# Editing a minibinder against the DUF192 domain-containing protein of Idiomarina tyrosinivorans

Target sequence: MQGAQTLWPRATLMKQFSQRLIGLIGRQHLHADEAYWFPYCRAIHTFGMQQPLDLIAVDKGMQIVAVERFVLPNRSCRFRGAYGVIETLAGCYWPLEHWIGRVLTIEQGGSDESNSCRIDLCER

Starting binder: MERFQIKNFRFFVVEGQIWALSIKEGVMVLANQKDKKNWYFEIKEDGVLKTYYIWYSAETKELKLLN

The two are predicted to dock like this:
């Protein structure tokens, strides 16, 4: 009966190298519906952040391969073998650890110039 | 990490800190510690800044929302 489940309806694709260096420093009030997708990223830092993050690492097939919860400001994390990392506000309600091996999809907004996207959990 | 859910909030106790997530507003703030067991935090709800008070005991692992 159920189709794909939306996990983060207000996601942003962070595809430029400068965005990967700066990360979320300019964001001071993250919302639980938001996520930031960093392809080509195996390491992140939280320096300059004011809120903790939940981190979801994926492989090239967009399978969840690692989850780190409640990464406090002024930390760094590295995910060996990751293709990319999703960053979202800590305390995410989704049972992400139970979903390691599941596949995510990134649904971009209406134009190629838009970085807006939605992150869904694929139906098994 | 210790987790609590009381009314509109989820609380997370981690590394000597207490973080409060407002379920309704979808935002998280760090609580300020007044003394050994008393904490407070501020959340903007429907455009109005509101202050909440927490009692927390690391000995008994209990957390109470006081208002």
């Amino acid at each position: 009966m159920q189709g794909a489940q939306t996990l983060w309806p207000r996601a942003t694709l962070m595809k430029q190298f400068s965005q990967r260096l700066i990360g979320l420093i300019g964001r001071q009030h993250l919302h639980a519906d938001e996520a930031y997708w960093f392809p080509y990223c195996r390491a992140i830092h939280t320096f300059g952040m004011q809120q903790p993050l939940d981190l979801i690492a994926v492989d090239k097939g967009m399978q969840i391969v690692a989850v780190e919860r409640f990464v406090l400001p002024n930390r760094s994390c590295r995910f060996r073998g990751a293709y990319g990392v999703i960053e979202t506000l800590a305390g995410c309600y989704w049972p992400l650890e139970h979903w390691i091996g599941r596949v995510l999809t990134i649904e971009q907004g209406g134009s190629d110039e838009s970085n807006s996207c939605r992150i869904d959990l694929c139906e098994r | 990490m210790e987790r609590f859910q009381i009314k509109n909030f989820r609380f997370f106790v981690v590394e000597g800190q207490i973080w409060a997530l407002s379920i309704k507003e979808g935002v998280m703030v760090l609580a300020n510690q007044k003394d050994k067991k008393n904490w407070y935090f501020e959340i903007k709800e429907d455009g109005v800044l509101k202050t909440y008070y927490i009692w927390y005991s690391a000995e008994t692992k209990e957390l109470k929302l006081l208002n």

All structures and outcomes here are computed predictions, and none has been confirmed by experiment.

## R10Q+G26I+M28L

The R10Q+G26I+M28L variant is dropped, with far worse predicted binding than the starting design. Originally, binder R10 hydrogen-bonds to the backbone of target G91 and rests against Y93. On another binder strand, G26 pairs backbone to backbone with target A32, while M28 hydrogen-bonds through its backbone to target Q51 and nestles against P52, F70 and L89. The variant has no reliable pose, so blame cannot be assigned, though branched side chains may fit poorly where glycine and flexible methionine sit.

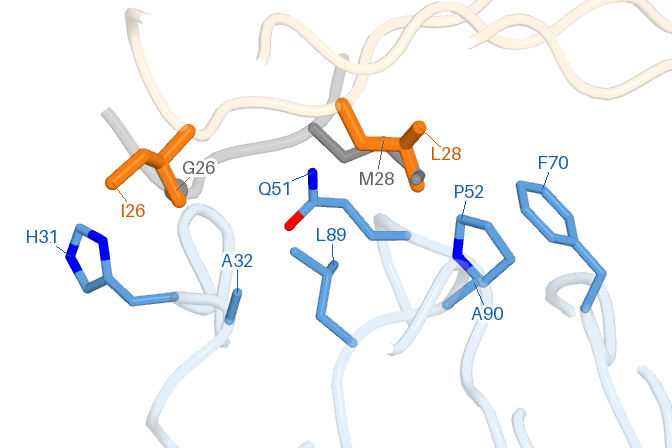
Binder edits M28L and G26I near target A32, Q51, P52, F70 and L89, with old side chains gray, new ones orange and target residues blue. Each close-up shows one of several predicted models, with close polar atoms joined by dashes; some don't hold up in repeat predictions, and the text doesn't count them.

## Q5E+I18V+K34I

Following Q5E+I18V+K34I, the target is predicted to be bound about as well as before, so the starting sequence remains the working design. These binder strand positions make no lasting target contact with either set of side chains.

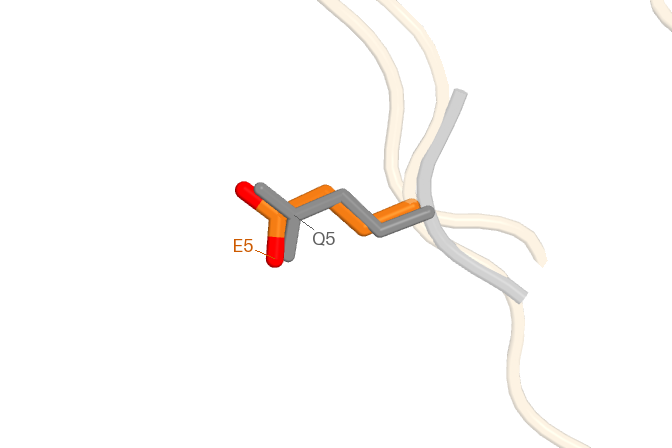
Binder edit Q5E, with no target residue close enough to draw.

## R10K+I23L+M28N

R10K+I23L+M28N is predicted to underperform the working design and is discarded. Binder K10 loses arginine's contacts with target G91 and Y93, and position 23 stays off the interface. Binder N28 keeps target L89 and hydrogen-bonds to the A90 backbone, but gives up Q51, P52 and F70. Elsewhere, binder L21 gains contact with target L89, and binder E25 loses its backbone bond to target H31. The new contacts apparently cannot repay the lost hydrogen bonds and hydrophobic burial.

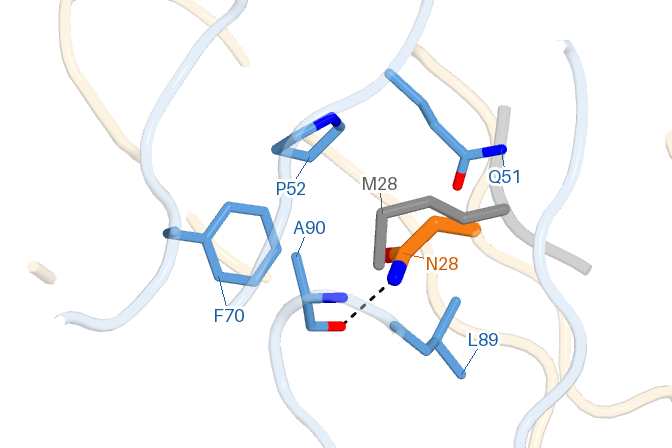
Binder edit M28N beside target Q51, P52, F70, L89 and A90.

## E25L+V27E

With E25L+V27E, predicted binding goes up, and this becomes the working design. Binder loop residue 25 keeps its hydrogen bond to target H31, which uses the binder's backbone and so needs no glutamate. On the adjoining strand, V27 grazes target L30 and H31, whereas E27 grazes only L30. These small differences do not explain the gain, and neither edit can be credited alone.

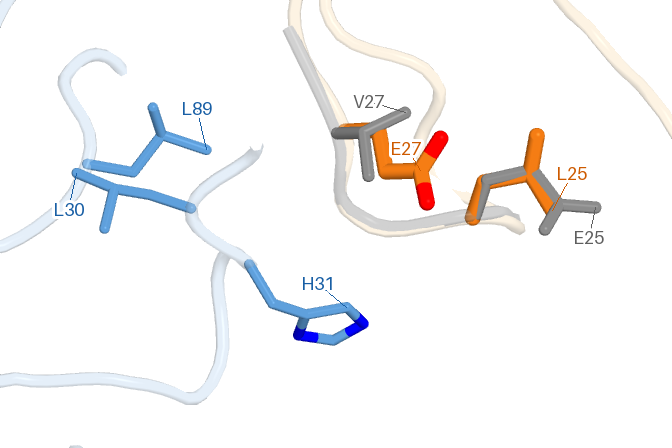
Binder edits E25L and V27E near target L30, H31 and L89.

## R3Y+W19V+M28F

The R3Y+W19V+M28F variant is a drop, predicted to bind far worse, and has no trustworthy pose. Binder R3 has no regular target contact, but strand residue W19 spreads across target Q51, P52, F70 and L72, sharing P52 and F70 with binder M28. Valine probably leaves much of that surface uncovered, and a rigid phenylalanine may not follow methionine's path.

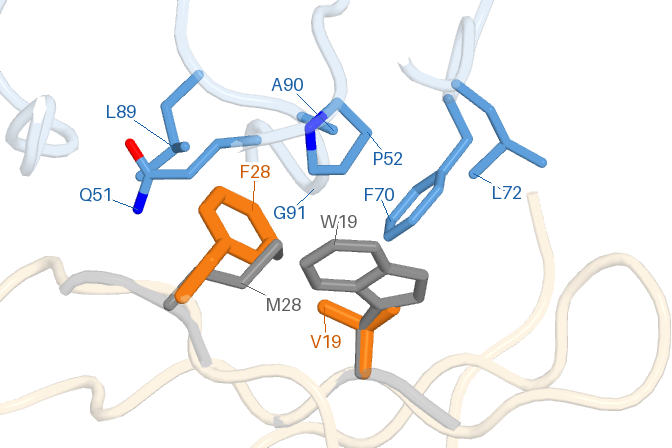
Binder edits M28F and W19V laid onto the earlier design's pose, near target Q51, P52, F70, L72 and L89.

## K7E+E59K

After K7E+E59K, the target is expected to be bound about equally well, and the working design stands. These opposite charge reversals lie in binder loops that do not engage the target before or after, and they leave net charge unchanged.

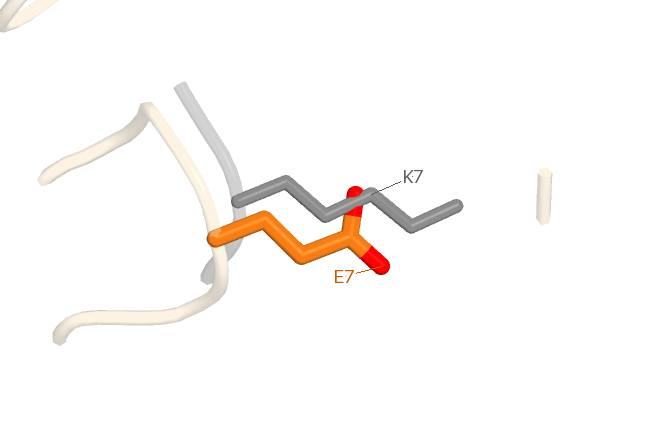
Binder edit K7E, with no target residue near enough to show.

## R10L+V14L+G26M

Against the working design, R10L+V14L+G26M falls far short in predicted binding and is set aside. Beforehand, binder R10 leans on target Y93, V14 on target F70, and G26 pairs with the backbone of target A32. No dependable pose emerges afterward. Adding bulk at 14 or 26 could crowd a close fit, but the loss of arginine is also a suspect.

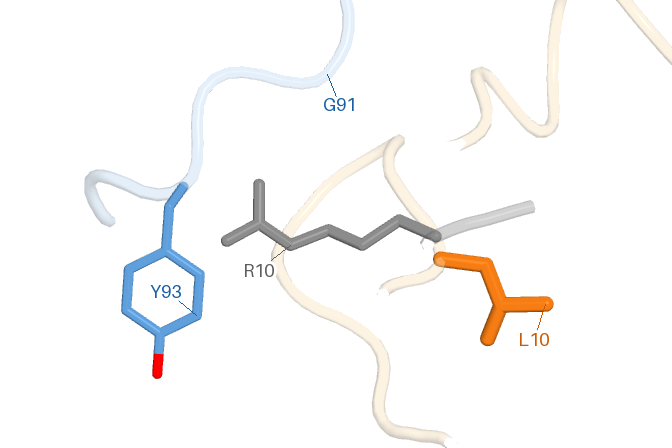
Binder edit R10L laid onto the earlier design's pose, beside target G91 and Y93.

## R3K+Q17A+S57D

For R3K+Q17A+S57D, predicted binding rises, and all three edits join the working design. Binder strand positions 3 and 57 have no persistent target contact either way, and Q17A removes only a faint touch on target L72. The contacts offer no explanation for the improvement.

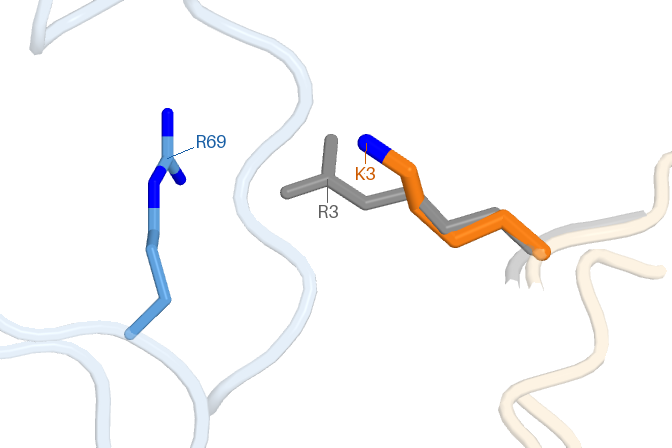
Binder edit R3K, with target R69 nearby.

## F12L+E15R+E27R

The F12L+E15R+E27R variant is rejected, with far weaker predicted binding and no credible pose. In the working design, binder strand residue F12 lies against target F70 and G91, loop residue E15 touches target L72 and forms a salt bridge with R75, and E27 brushes target L30. Leucine gives up a flat aromatic face, and arginine at 15 would confront a like charge. Either could contribute.

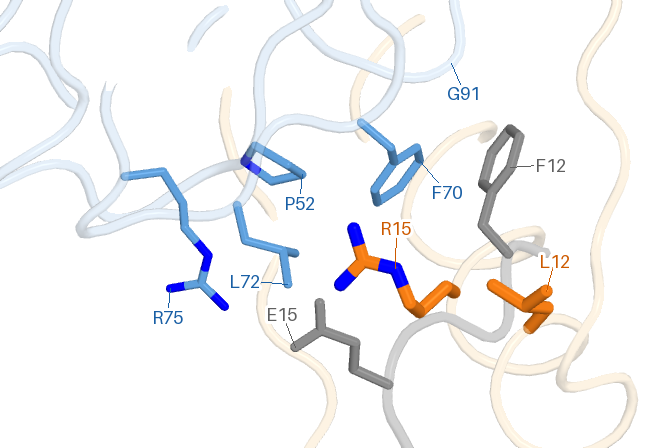
Binder edits F12L and E15R laid onto the earlier design's pose, near target P52, F70, L72, R75 and G91.

## R10F+F12Y+E27W

Following R10F+F12Y+E27W, the target is predicted to be bound far less well, so nothing carries forward. The pose is too uncertain to read new contacts. Phenylalanine cannot supply binder R10's side-chain hydrogen bond to target G91, tyrosine adds a hydroxyl to the ring that meets target F70, and tryptophan adds bulk near target L30.

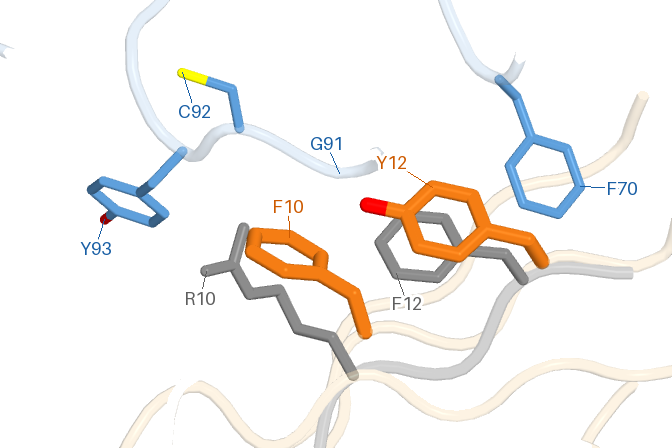
Binder edits F12Y and R10F near target F70, G91, C92 and Y93.

## E27D+K37N+E59K

E27D+K37N+E59K is predicted to trail the working design by a wide margin and is dropped. Binder D27 trades a light touch on target L30 for a hydrogen bond to H31, while loop positions 37 and 59 stay clear of the target. The contacts do not account for the loss. Aspartate's poor fit to strands is one possibility, and a new hydrogen bond evidently guarantees nothing.

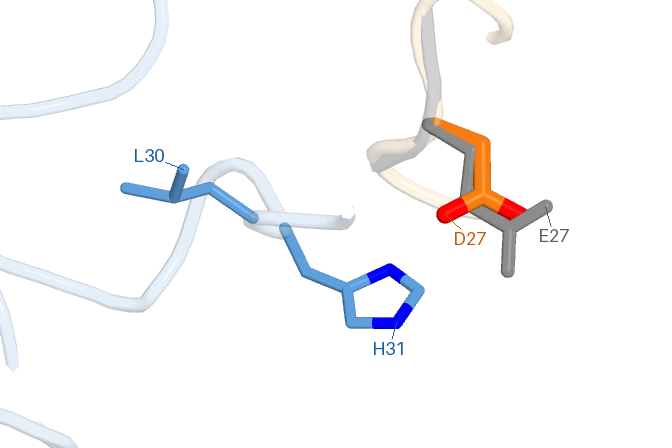
Binder edit E27D beside target L30 and H31.

## F12L+E15G+E27N

With F12L+E15G+E27N, predicted binding drops steeply, leaving the working design in place. No pose is convincing. Glycine at binder position 15 has no side chain to reach target L72 or R75, leucine again replaces the ring against target F70, and asparagine shortens the residue near target L30. Charge repulsion at 15 is therefore not needed for a large loss, though the edits' shares are unknown.

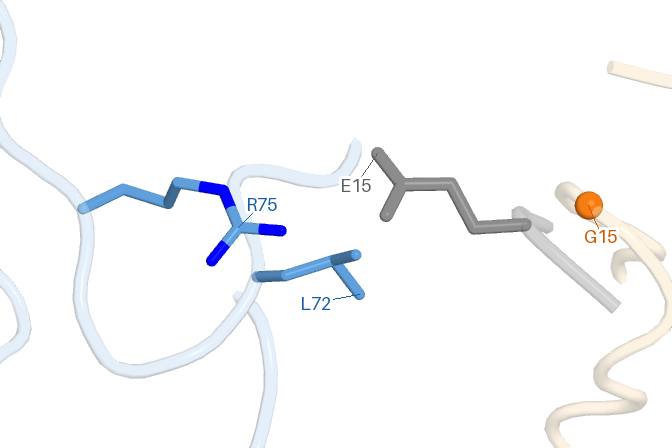
Binder edit E15G laid onto the earlier design's pose, near target L72 and R75.

## F12Y+E27D

The F12Y+E27D variant is predicted to bind far worse and is not kept. Binder Y12 still meets target F70 and G91, and D27 skims target L30 just as glutamate does, so the contacts reveal no cause. Both edits also appear in earlier losing variants, and either could be responsible.

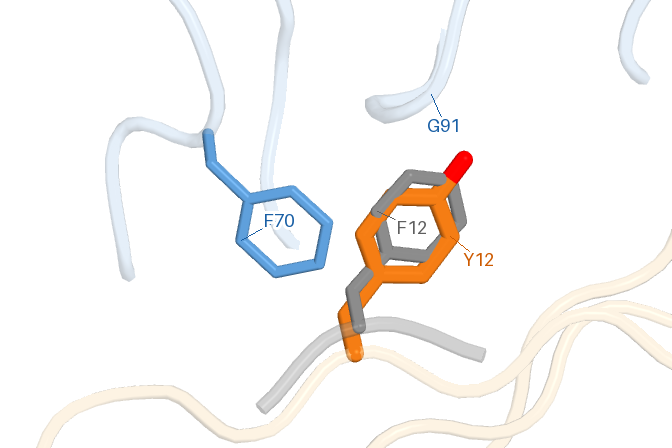
Binder edit F12Y beside target F70 and G91.

## R10E+E15R

After R10E+E15R, the target is expected to be bound far more weakly, and the swap is discarded. It yields no reliable pose despite preserving net charge, which suggests that placement matters. Glutamate at binder position 10 cannot donate arginine's hydrogen bond to the target G91 backbone, and arginine at 15 would repel target R75.

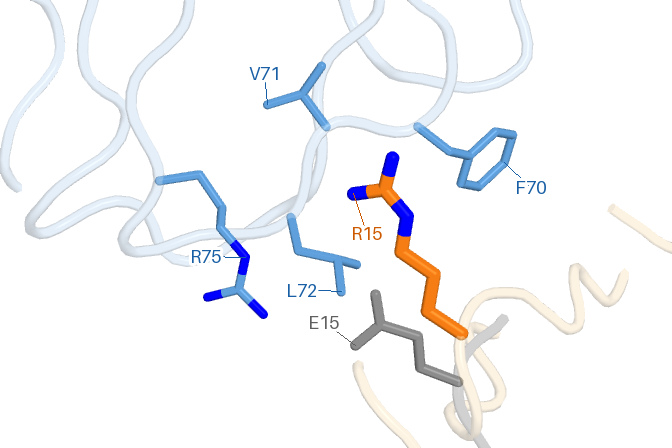
Binder edit E15R near target F70, V71, L72 and R75.

## Q5K+K24R+E42K

Q5K+K24R+E42K is predicted to outperform the working design and takes its place. Neither binder strand positions 5 and 42 nor loop position 24 holds a target contact, before or after. The binder becomes more positive, but the contacts do not show why the set helps.

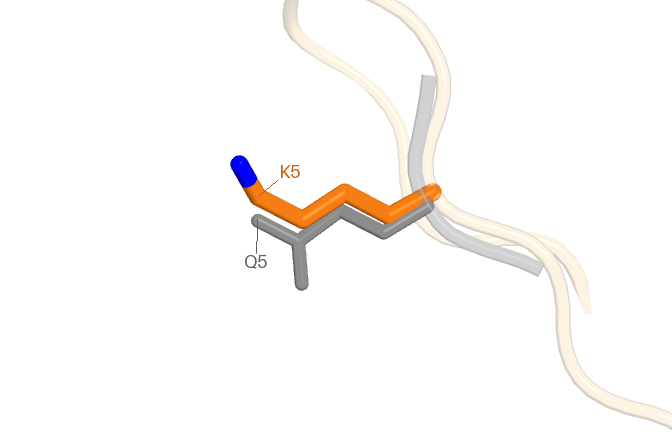
Binder edit Q5K, with no target residue within drawing range.

## F12Y+I18V+K34I

For F12Y+I18V+K34I, predicted binding falls sharply, and the edits are left behind. Binder Y12 retains contact with target F70 and G91, while positions 18 and 34 remain off the interface. Since I18V and K34I were part of an earlier neutral variant, F12Y is the likeliest cause. Its hydroxyl may be hard to accommodate against this largely nonpolar patch.

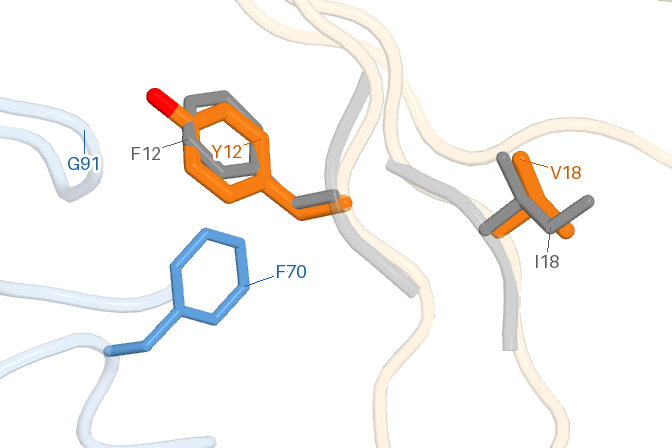
Binder edits F12Y and I18V, with target F70 and G91.

## F12W+E15I+M28Y

The F12W+E15I+M28Y variant is dropped, with much poorer predicted binding and no dependable pose. Binder F12 and M28 both rest on target F70, and enlarging them together may overcrowd it. Isoleucine at 15 also cannot form the salt bridge with target R75.

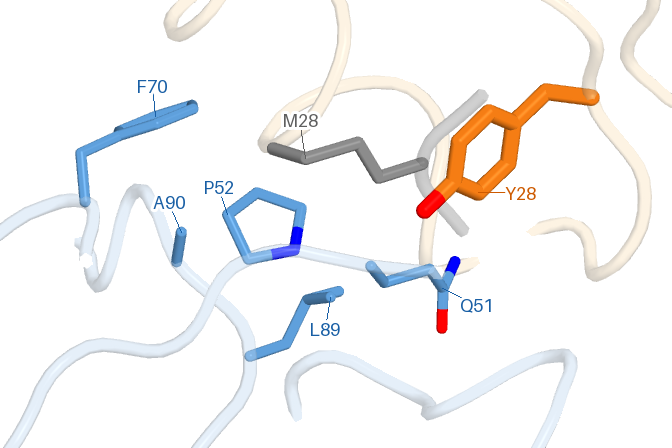
Binder edit M28Y laid onto the earlier design's pose, near target Q51, P52, F70, L89 and A90.

## I18V+W39F+T60K

Following I18V+W39F+T60K, the target is predicted to be bound about as well as by the working design, which is retained. Binder strand positions 18 and 39 and loop position 60 make no sustained target contact in either form, consistent with their tolerance.

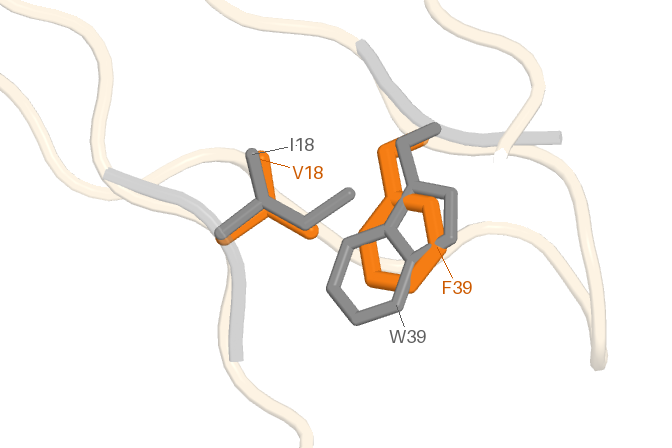
Binder edits I18V and W39F, with no target residue close enough to draw.

## The best design and what the target favors

The best design carries R3K+Q5K+Q17A+K24R+E25L+V27E+E42K+S57D. It has a confidently modelled interface and is predicted to bind far better than the start.

Final binder: MEKFKIKNFRFFVVEGAIWALSIRLGEMVLANQKDKKNWYFKIKEDGVLKTYYIWYDAETKELKLLN

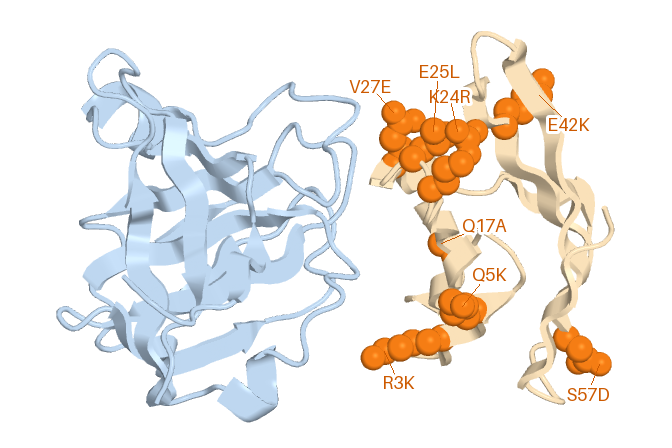
The whole final complex, with the target pale blue, the binder pale orange and side chains that differ from the start as orange spheres.

The predictions favor hydrophobic cover around target F70, supplied by binder M1, F12, V14, W19 and M28. That means plain phenylalanine at 12, compact valine at 14, broad tryptophan at 19 against target Q51 and P52, and flexible methionine at 28 reaching target P52 and L89. Around this patch they favor arginine at 10 for the target G91 backbone, glutamate at 15 for target R75, and binder backbone bonds from L25, G26 and M28 to target H31, A32 and Q51.

They argue against resizing those hydrophobic residues, adding a hydroxyl at 12, removing the charge at 10 or 15, replacing G26, or using aspartate at 27, although all of these were tried only alongside other edits. The predicted gains come from edits at the rim or away from the target, with the central side chains left intact.